A nanobody against a chalcone isomerase family protein, one round at a time

The target is a chalcone isomerase family protein from a Calditrichota bacterium.

Target sequence: MLNRITLRTVACLAFFLFGAALQAQEMVKESATGVEFPEAITISHGDNEYQLHVTGTAVRKKFFFQVYGVAHYMEDAGSYKSAKEARKAALEDGKAKEIVMSFVRDVGGDKIKDAFDEAFQTNMSAAERETAKADMATVLGYFSGEAKEDNQYGFRWLPGGVLITVIEGEEKPAVVSVPMAKALWSAWLGDDAVVDANAMVSRIVE

Starting binder, a nanobody (VHH) numbered sequentially along its chain: DVQLVESGGGLVQPGGSLRLSCAASESPVSRYDMAWYRQGPGEQRELVAVIQRMGSTSYADSVKGRFTISRDNAKNMVYLLMSNLRPEDTAVYYCNRDDGPPWGQGTQVTVSS

The two are predicted to dock like this:
């Protein structure tokens, strides 16, 4: 046991008091940018709690520039025979998932909106976009300011197509659309992904 | 048809110069970061030069000081002025704005005596 204790950090875990190893948060590093992400996260929504684990990390580059490191998280992910199977599983509704972007340079809000709008245009049918038109505008509207270096932006996809935008730790009001969530996830995990999509699931491939 | 069309390649002697052109037909080049890539025989495609939307330029180390990317917003054109050309600059040159597909047909530059 037990290293030593200290600490108010353990209000919820007497358990380590004085007796417990202080649990350092395990971190996973995106290799190109050096950005670190917690290996596990917990999401609360309504009466539900979801325990997610990182499935992989990648870098978003454009031309000569690294733009952000990104991590994908999924609950109860299991293990898959191939990256293709893992990516397919990550693109389906039913398990709680999260994508976290950690910026390594400043990016204007217009470029961020354009990138997500392009994900919607590329990965939704015209009928799906018409149905989700108001919700798309709502989500794109959350990106009114510049993302600064070291800022984190992300999306949570909870069962039933509950899509929550998170900006610097602030949850925005949810929208509900499986097609929108799928379209956003496809930007990182789909056939036309803007990153190495296999890297986004490499930790759950045998 | 493709949105970006490359032209201006040709056969040139070492030390010579060429100006490549990239004609855009659908969207203003001023709205995007624009780039030139090249692919030599048996090689992977290589990023050569970038001009950002706001005007800043960047170059691969292999061409820095010899190549200049520029743009003419009124003509909706992007250019690559290549000077002091070397045999290793022999490649098909592509302009691009998406840092990926789709790719045009490119324009061949051959540097040989």
């Amino acid at each position: 046991m037990l290293n030593r204790i200290t600490l108010r950090t353990v209000a919820c875990l007497a358990f380590f008091l004085f007796g417990a190893a202080l649990q350092a948060q395990e971190m996973v590093k995106e290799s190109a940018t050096g950005v670190e992400f917690p290996e596990a996260i917990t999401i609360s929504h309504g009466d539900n709690e979801y325990q997610l684990h990182v499935t992989g990390t990648a870098v978003r580059k454009k031309f000569f520039f690294q733009v952000y490191g990104v991590a994908h998280y999924m609950e109860d992910a299991g293990s898959y025979k191939s990256a293709k199977e893992a990516r397919k599983a990550a693109l389906e509704d039913g398990k709680a998932k999260e994508i976290v972007m950690s910026f390594v340079r400043d990016v204007g809000g217009d470029k961020i909106k354009d990138a997500f709008d392009e994900a919607f245009q590329t990965n939704m049918s015209a009928a799906e976009r018409e149905t989700a038109k108001a919700d798309m505008a709502t989500v794109l509207g959350y990106f009114s300011g510049e993302a600064k270096e070291d800022n984190q932006y992300g999306f949570r996809w909870l069962p039933g197509g509950v899509l929550i935008t998170v900006i610097e730790g602030e949850e925005k009001p949810a929208v509900v659309s499986v097609p929108m969530a799928k379209a956003l996830w496809s930007a990182w995990l789909g056939d036309d992904a803007v990153v190495d999509a296999n890297a986004m699931v490499s930790r759950i491939v045998e | 048809d493709v949105q970006l069309v490359e032209s201006g390649g040709g056969l040139v002697q070492p030390g010579g110069s060429l100006r490549l052109s990239c004609a855009a037909s659908e969207s203003p080049v001023s709205r995007y970061d624009m780039a030139w890539y090249r692919q030599g025989p048996g090689e992977q495609r290589e990023l050569v030069a970038v001009i950002q939307r706001m005007g800043s330029t960047s170059y691969a180390d292999s061409v820095k000081g010899r190549f200049t990317i520029s743009r003419d917003n009124a003509k909706n054109m992007v250019y690559l002025l290549m000077s002091n050309l070397r045999p290793e600059d022999t490649a098909v040159y592509y302009c691009n704005r998406d840092d990926g597909p789709p790719w045009g047909q490119g324009t061949q530059v051959t540097v040989s005596s």

Every structure and every effect described here is computed by a structure prediction model, and no experiment has confirmed any of it.

Round 1 makes four swaps in the binder: aspartate 33 to asparagine, glutamine 52 to leucine, threonine 57 to isoleucine and serine 58 to asparagine. In the template, Asp33 in CDR1 packs against the target's Phe63 and forms a salt bridge with its Lys111. In CDR2, Gln52 packs on Phe65, Ser58 packs on Phe64, and Thr57 has no steady contact. Does the four-swap variant still hold onto the target as well as before?

Result: No, it is predicted to hold on less well, and the starting design stays the template. The model finds no placement it trusts, so there are no new contacts to read. One likely factor is that asparagine lacks the charge that Asp33 offers Lys111, but the four swaps cannot be separated.

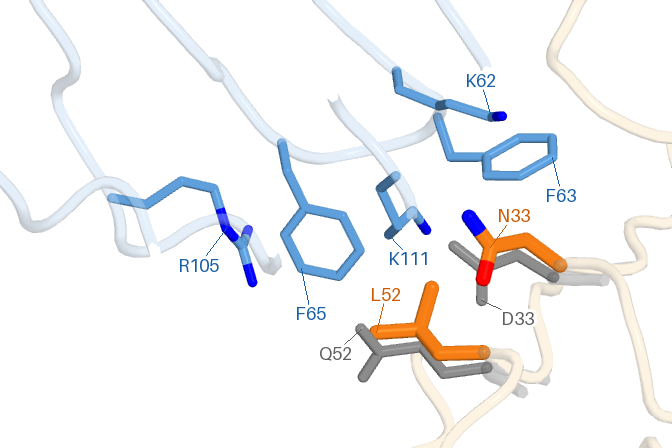
Swaps D33N and Q52L in orange over the old side chains in gray, with target residues Lys62, Phe63, Phe65, Arg105 and Lys111 in blue; the variant is laid onto the earlier pose. In every panel, a dashed line is a polar contact in that particular model; only those that persist from model to model count as bonds in the text.

Round 2 makes one swap, serine 58 to tryptophan. Ser58 is a small CDR2 residue resting on the target's Phe64. Predict the direction in which this swap shifts affinity for the target.

Result: Downward; predicted affinity drops, and the template is unchanged. An aromatic ring beside a phenylalanine sounds attractive, yet the model cannot place this variant with confidence. Tryptophan is the largest side chain, so it may simply bring too much bulk here.

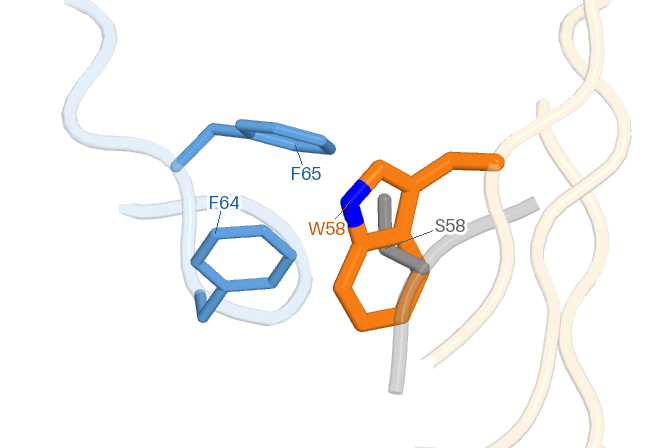
Swap S58W, with target residues Phe64 and Phe65.

Round 3 combines aspartate 33 to leucine, serine 58 to threonine, tyrosine 59 to glutamine and aspartate 99 to serine. Asp33 and Ser58 have the contacts already described, and Tyr59 only grazes Phe64. Asp99, in CDR3, packs on the target's Lys62 and Phe63, and its side chain hydrogen-bonds to the backbone of Phe63. Would these swaps likely compromise the binder's hold on the target?

Result: Yes, the hold is predicted to weaken, so the template stays. Again no reliable pose emerges. Two negative charges vanish from a binder surface that faces lysines, which is a plausible cause, though not one this mixture can prove.

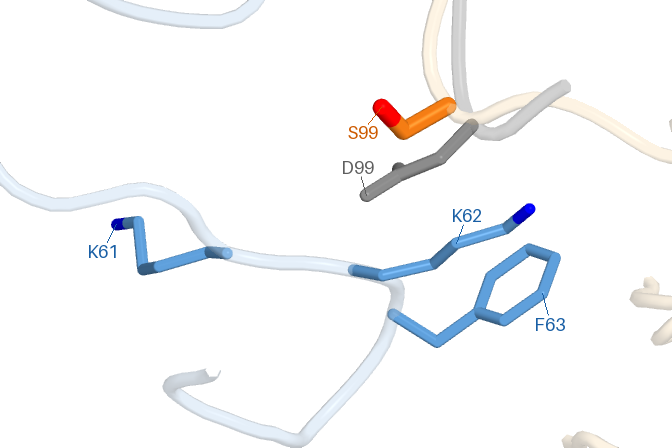
Swap D99S, with target residues Lys61, Lys62 and Phe63; the variant is laid onto the earlier pose.

Round 4 tries valine 50 to tryptophan, glutamine 52 to phenylalanine, arginine 97 to aspartate and aspartate 99 to tyrosine. Val50 in CDR2 packs on the target's Phe63 and Phe64, Gln52 on Phe65. Arg97 in CDR3 makes only slight contact with Lys62 and Phe63, next to the well-anchored Asp99. Does this variant still hold on as well as before?

Result: No, it is predicted to hold on less well, and nothing is carried forward. The model offers no dependable contacts for the new side chains. Three large aromatics arrive together, and crowding is a reasonable suspicion, but no single swap can be blamed.

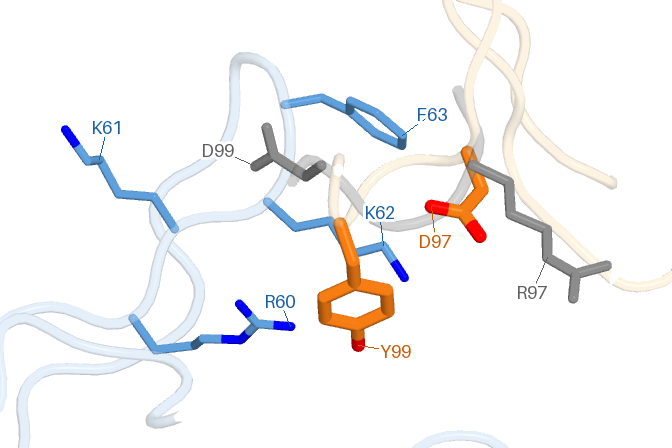
Swaps D99Y and R97D, with target residues Arg60, Lys61, Lys62 and Phe63; the variant is laid onto the earlier pose.

Round 5 brings aspartate 33 to tyrosine, alanine 35 to leucine, serine 58 to asparagine and arginine 97 to tyrosine. Ala35 is a small CDR1 residue packed on the target's Phe63, close to where Asp33 also packs. The old roles of Asp33, Ser58 and Arg97 are as before. Predict the direction in which the set shifts affinity.

Result: Downward; affinity is expected to fall, and the template stands. No confident arrangement is found. Tyrosine 33 keeps some polarity but not the negative charge that pairs with Lys111, which may contribute.

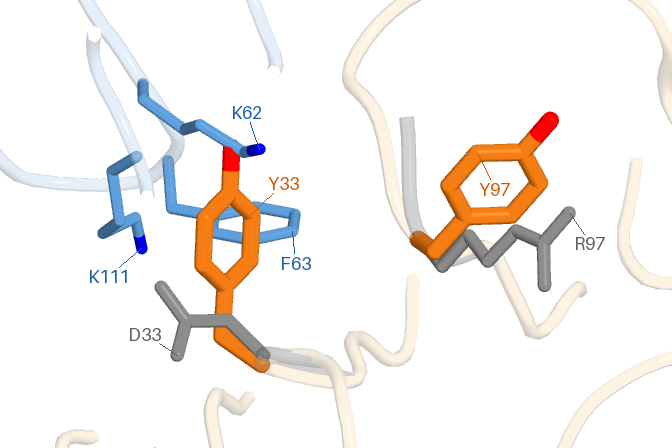
Swaps D33Y and R97Y, with target residues Lys62, Phe63 and Lys111; the variant is laid onto the earlier pose.

Round 6 swaps aspartate 33 to isoleucine, glutamine 52 to aspartate, serine 58 to tyrosine and arginine 97 to serine. The old residues touch Phe63 and Lys111, Phe65, Phe64, and (faintly) Lys62 and Phe63, in that order. Would this likely compromise the hold?

Result: Yes, it is predicted to, and the template remains the starting design. The pose is again too uncertain to interpret. Aspartate 52 would put a charge against Phe65, an oily ring, which is a poor match on paper, but three other swaps share the result.

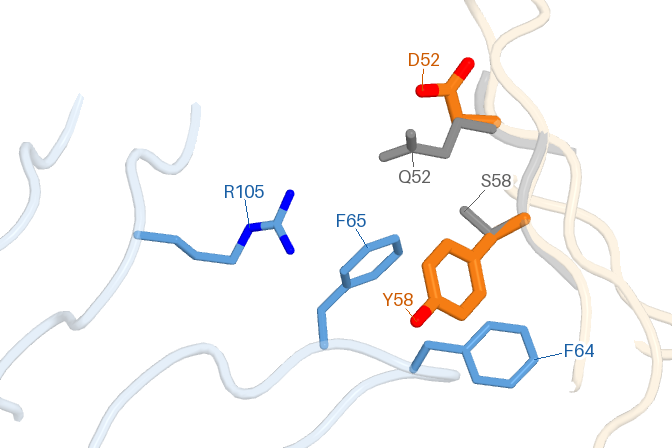
Swaps S58Y and Q52D, with target residues Phe64, Phe65 and Arg105; the variant is laid onto the earlier pose.

Round 7 makes a single swap, glycine 100 to glutamine. Gly100 sits in CDR3 and has no steady contact with the target. Does the variant still hold on as well as before?

Result: Yes, and even better, by prediction; glutamine 100 joins the template. Gln100 itself only brushes the target's Arg60 and Val194. Around it, Asp33 now packs on Lys62 and trades its salt bridge with Lys111 for one with Lys62, while Asp98 gains packing on Lys62. Glutamine adds a polar side chain where glycine has none, but its light contacts do not fully explain the gain.

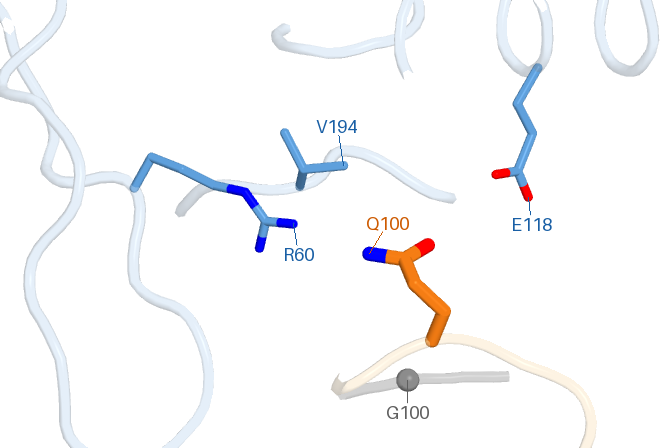
Swap G100Q, with target residues Arg60, Glu118 and Val194; the old binder is laid onto the new pose.

Round 8 tests valine 50 to phenylalanine, serine 58 to threonine, tyrosine 59 to tryptophan and aspartate 98 to asparagine. Val50 packs on Phe63 and Phe64, Ser58 on Phe64, and Tyr59 barely meets Phe64. Asp98, in CDR3, packs on the target's Lys62 and forms salt bridges with Lys62 and Lys111. Predict the direction of the affinity shift.

Result: Downward, and by a large margin in the prediction; the template keeps only glutamine 100. No trustworthy pose is left. Asparagine 98 cannot form either salt bridge, a likely part of the loss.

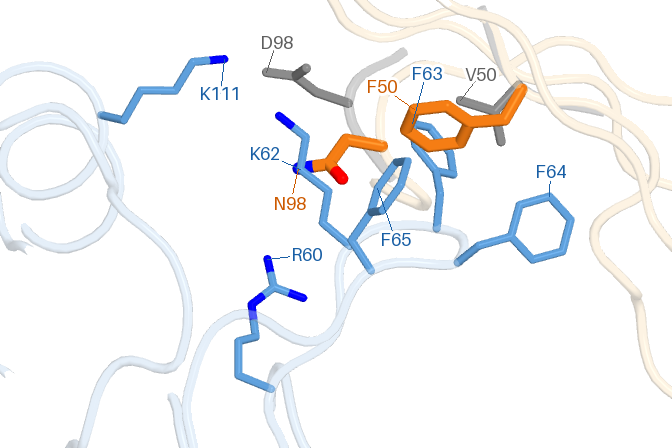
Swaps D98N and V50F, with target residues Arg60, Lys62, Phe63, Phe64, Phe65 and Lys111; the variant is laid onto the earlier pose.

Round 9 pairs aspartate 98 to glutamate with aspartate 99 to phenylalanine. Asp98 bridges to Lys62 and Lys111; Asp99 packs on Lys62 and Phe63 and bonds through its side chain to the Phe63 backbone. Would the pair likely compromise the hold?

Result: Yes, and the predicted loss is large; the template does not change. The model has no confident pose to show. Glutamate keeps the charge at 98, whereas phenylalanine 99 loses both charge and hydrogen bonding, so position 99 is the likelier culprit, though unproven.

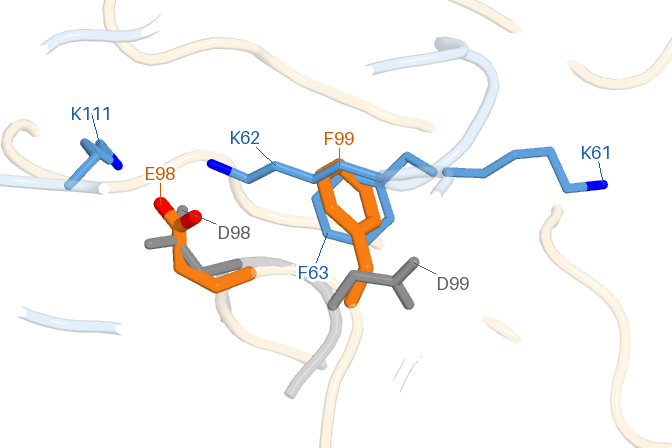
Swaps D99F and D98E, with target residues Lys61, Lys62, Phe63 and Lys111; the variant is laid onto the earlier pose.

Round 10 changes four CDR2 residues: glutamine 52 to leucine, arginine 53 to glutamate, serine 58 to tyrosine and tyrosine 59 to leucine. Gln52 packs on Phe65, Ser58 on Phe64, Tyr59 just reaches Phe64, and Arg53 has no steady contact. Does this variant hold on as well as before?

Result: Yes, and better, according to the prediction; all four swaps enter the template. Leu52 still packs on Phe65 and Tyr58 on Phe64, Glu53 forms a new salt bridge with Lys111, and Leu59 has no steady contact. Elsewhere, Tyr32 gains a hydrogen bond to Asp114, and the backbones of Arg31 and Asp98 gain bonds to Lys111 and Arg60, while Asp98 gives up its salt bridge with Lys111 and Asp33 its packing on Lys62. Opposite charges meeting at Glu53 and Lys111 may help, but the credit belongs to the group.

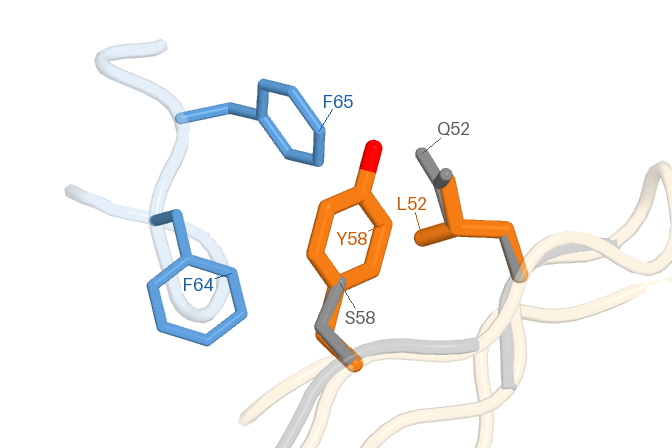
Swaps S58Y and Q52L, with target residues Phe64 and Phe65; the old binder is laid onto the new pose.

Round 11 swaps alanine 35 to tyrosine, leucine 52 to isoleucine, aspartate 98 to glycine and proline 102 to serine. Ala35 packs on Phe63, Leu52 on Phe65, and Pro102 in CDR3 on Glu118. Asp98 packs on and bridges to Lys62, with a backbone hydrogen bond to Arg60. Predict the direction of the affinity shift.

Result: Downward, with a large predicted drop; the template is kept. No pose is reliable enough to describe. Glycine 98 has no side chain to meet Lys62, which probably hurts, alongside three untested partners.

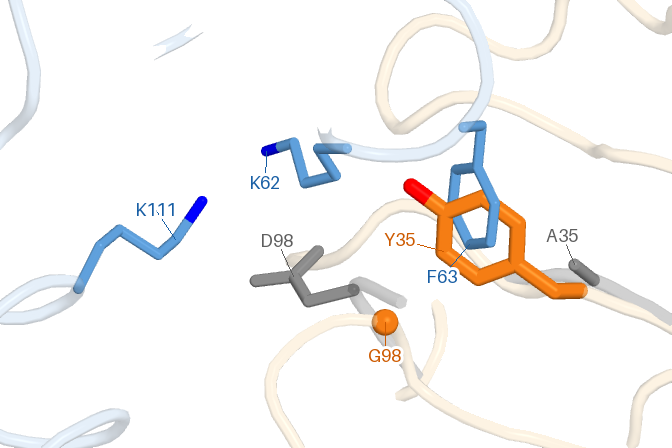
Swaps D98G and A35Y, with target residues Lys62, Phe63 and Lys111; the variant is laid onto the earlier pose.

Round 12 joins tyrosine 32 to arginine with aspartate 98 to glutamate. Tyr32, in CDR1, packs on the target's Lys111 and hydrogen-bonds to Asp114. Asp98 has the Lys62 and Arg60 contacts just described. Would the pair likely compromise the hold?

Result: Unlikely; the hold is predicted to tighten, and both swaps enter the template. Arg32 forms salt bridges with Asp110 and Asp114. Glu98 keeps its earlier contacts and adds packing on Lys111, and the binder's Arg97 gains a salt bridge with Asp114, though Arg31 loses its backbone bond to Lys111. Positive charge now faces acidic residues, a sensible match, but this round alone cannot divide the credit.

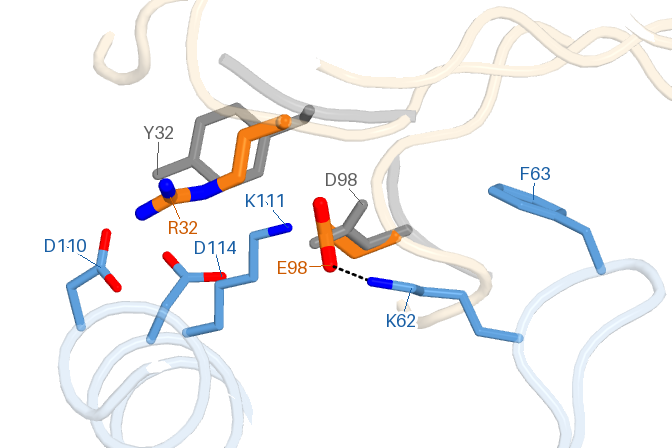
Swaps D98E and Y32R, with target residues Lys62, Phe63, Asp110, Lys111 and Asp114.

Round 13 takes one step back: glutamate 98 to aspartate, with arginine 32 kept. Glu98 packs on Lys62 and Lys111, bridges to Lys62 and bonds to Arg60 through its backbone. Does the variant still hold on as well as before?

Result: No, it is predicted to hold on far less well, so glutamate 98 stays in the template. Asp98 keeps the Lys62 contacts and the backbone bond, but the packing on Lys111 goes, as does the salt bridge between Arg97 and Asp114. The charge is the same and the side chain shorter, so reach is the likely difference.

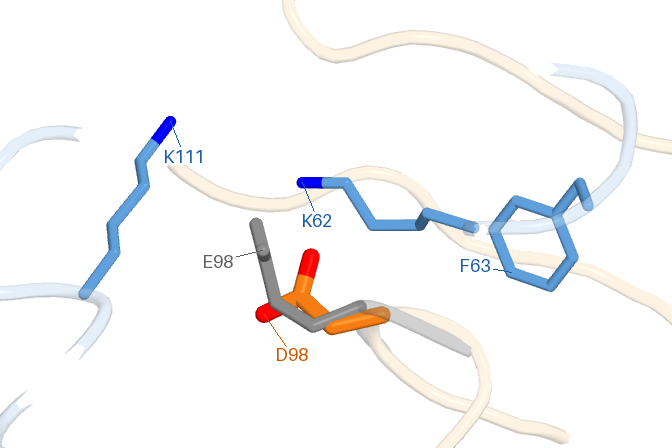
Swap E98D on its own, with target residues Lys62, Phe63 and Lys111.

Round 14 repeats glutamate 98 to aspartate and adds valine 50 to phenylalanine. Val50 packs on Phe63 and Phe64; Glu98 plays the part just described. Predict the direction of the affinity shift.

Result: Downward; predicted affinity drops, though less severely than with aspartate 98 alone, and the template holds. Phe50 extends its packing to Phe65. Asp98 keeps its salt bridge and backbone bond but loses its packing on both lysines, and the salt bridges from Arg32 to Asp110 and from Arg97 to Asp114 disappear. The added aromatic contact may offset part of the cost of the shorter acid.

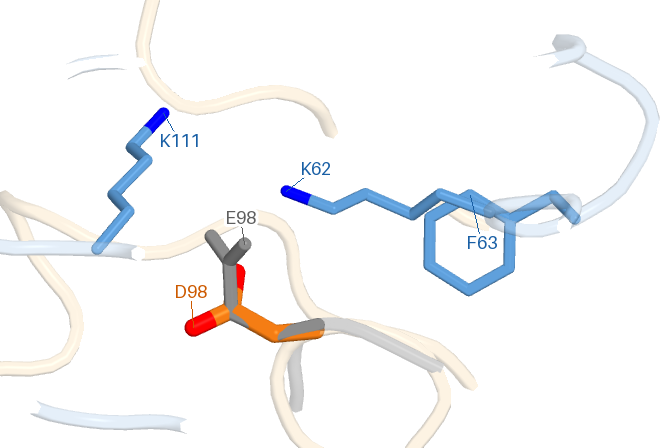
Swap E98D in the round that also changes valine 50, with target residues Lys62, Phe63 and Lys111.

Round 15 pairs glutamate 98 to aspartate with methionine 54 to aspartate. Met54 is a CDR2 residue with no steady contact, while Glu98 works on Lys62, Lys111 and Arg60. Would this likely compromise the hold?

Result: Yes, with a large predicted loss, and the template is unchanged. Asp54 also makes no steady contact. Asp98 again loses Lys111, and Arg97 again loses Asp114. The shorter acid at 98 is enough to account for the outcome, leaving the effect of position 54 unknown.

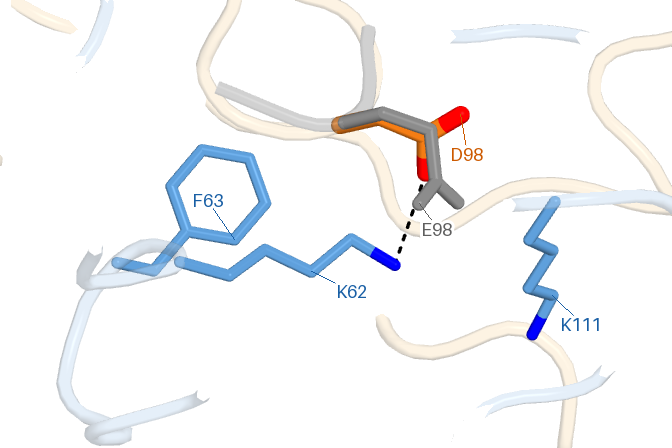
Swap E98D in the round that also changes methionine 54, with target residues Lys62, Phe63 and Lys111.

Round 16 swaps aspartate 99 to isoleucine and proline 101 to histidine. Asp99 packs on Lys62 and Phe63, bonds to the Phe63 backbone through its side chain, and bonds to Arg60 through its own backbone. Pro101 lightly touches Glu118, Thr122, Asp192 and Val194. Does the variant hold on as well as before?

Result: No, it is predicted to hold on far less well, and neither swap is kept. The model cannot settle the pose. Isoleucine can neither carry charge nor hydrogen-bond through its side chain, a likely weakness at 99.

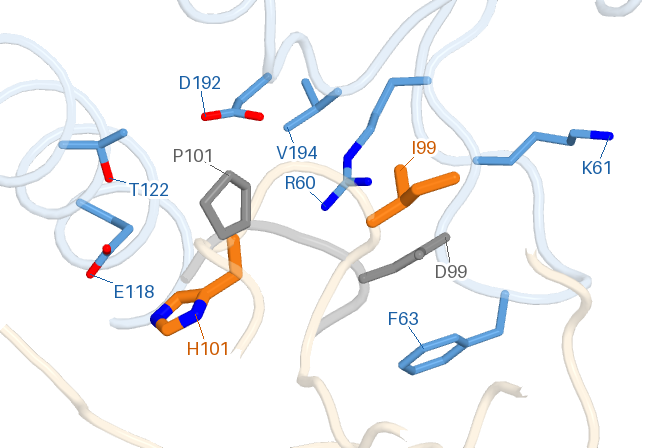
Swaps D99I and P101H, with target residues Arg60, Lys61, Phe63, Glu118, Thr122, Asp192 and Val194; the variant is laid onto the earlier pose.

Round 17 changes arginine 31 to glutamate and aspartate 33 to glycine, both in CDR1. Arg31 scarcely meets Lys111. Asp33 packs on Lys62 and Phe63 and bridges to Lys62. Predict the direction of the affinity shift.

Result: Downward, and strongly so in the prediction; the template stays. No confident contacts remain. Glycine 33 removes both the packing and the charge facing Lys62, which probably matters, though glutamate 31 is not tested separately.

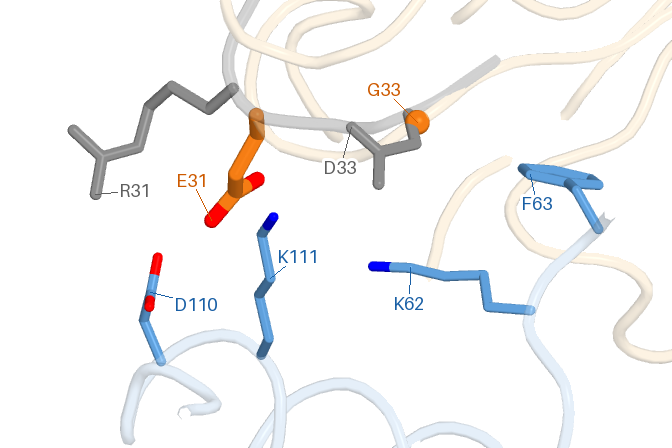
Swaps D33G and R31E, with target residues Lys62, Phe63, Asp110 and Lys111; the variant is laid onto the earlier pose.

Round 18 swaps arginine 32 to tyrosine and tyrosine 58 to asparagine. Arg32 bridges to Asp110 and Asp114, and Tyr58 packs on Phe64 and Phe65. Would this likely compromise the hold?

Result: Yes, the hold is predicted to weaken, and the template survives. Tyr32 packs on Lys111 and hydrogen-bonds to Asp114, but the salt bridges from Arg32 are gone, along with the one from Arg97 to Asp114. Asn58 touches only Phe64. Lost charge pairing and lost aromatic surface both fit the result.

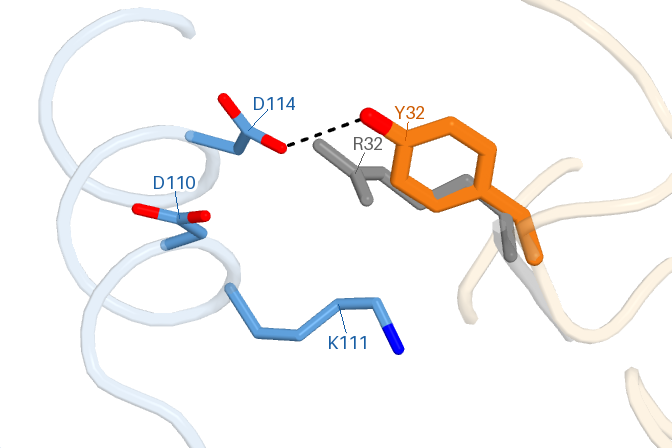
Swap R32Y, with target residues Asp110, Lys111 and Asp114.

The best design overall is therefore the one from round 12, predicted to be far better than the start, with a moderately confident interface. It carries arginine 32, leucine 52, glutamate 53, tyrosine 58, leucine 59, glutamate 98 and glutamine 100.

Final binder sequence: DVQLVESGGGLVQPGGSLRLSCAASESPVSRRDMAWYRQGPGEQRELVAVILEMGSTYLADSVKGRFTISRDNAKNMVYLLMSNLRPEDTAVYYCNREDQPPWGQGTQVTVSS

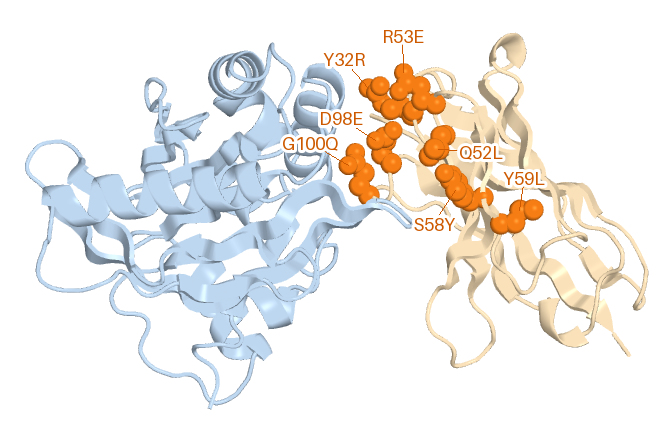
The whole final complex, target in pale blue and binder in pale orange, with the side chains that differ from the start as orange spheres.

What does this target want from a binder? The predictions favor matching three kinds of surface. The first is the oily ridge of Phe63, Phe64 and Phe65. Ala35, Tyr37, Leu47 and Val50 cover its first part, Leu52 meets Phe65, and Tyr58 spans Phe64 and Phe65. Small or modest side chains at 35 and 50 are the safer choice, since every larger one tried there loses, though always in company. Tryptophan at 58 loses by itself in the starting design. Leucine 52 and tyrosine 58 each appear in a losing group as well as the winning one, so their value seems to depend on their neighbors.

The second surface is basic: Arg60, Lys62 and Lys111. It calls for acids at 33, 53, 98 and 99. Every replacement of Asp33 or Asp99 loses, always alongside other swaps. Position 98 gives the cleanest lesson: with arginine 32 in place, glutamate is strongly favored over the shorter aspartate.

The third is acidic: Asp110 and Asp114, which suit arginines at 32 and 97. Glutamine 100, which improves the prediction on its own, ends up hydrogen-bonded to Asp114 and packed on Ala115, while Pro102 rests on Glu118.

What the predictions advise against is stripping the acids that face the lysines, shortening the one at 98, or crowding the phenylalanine ridge with bulk.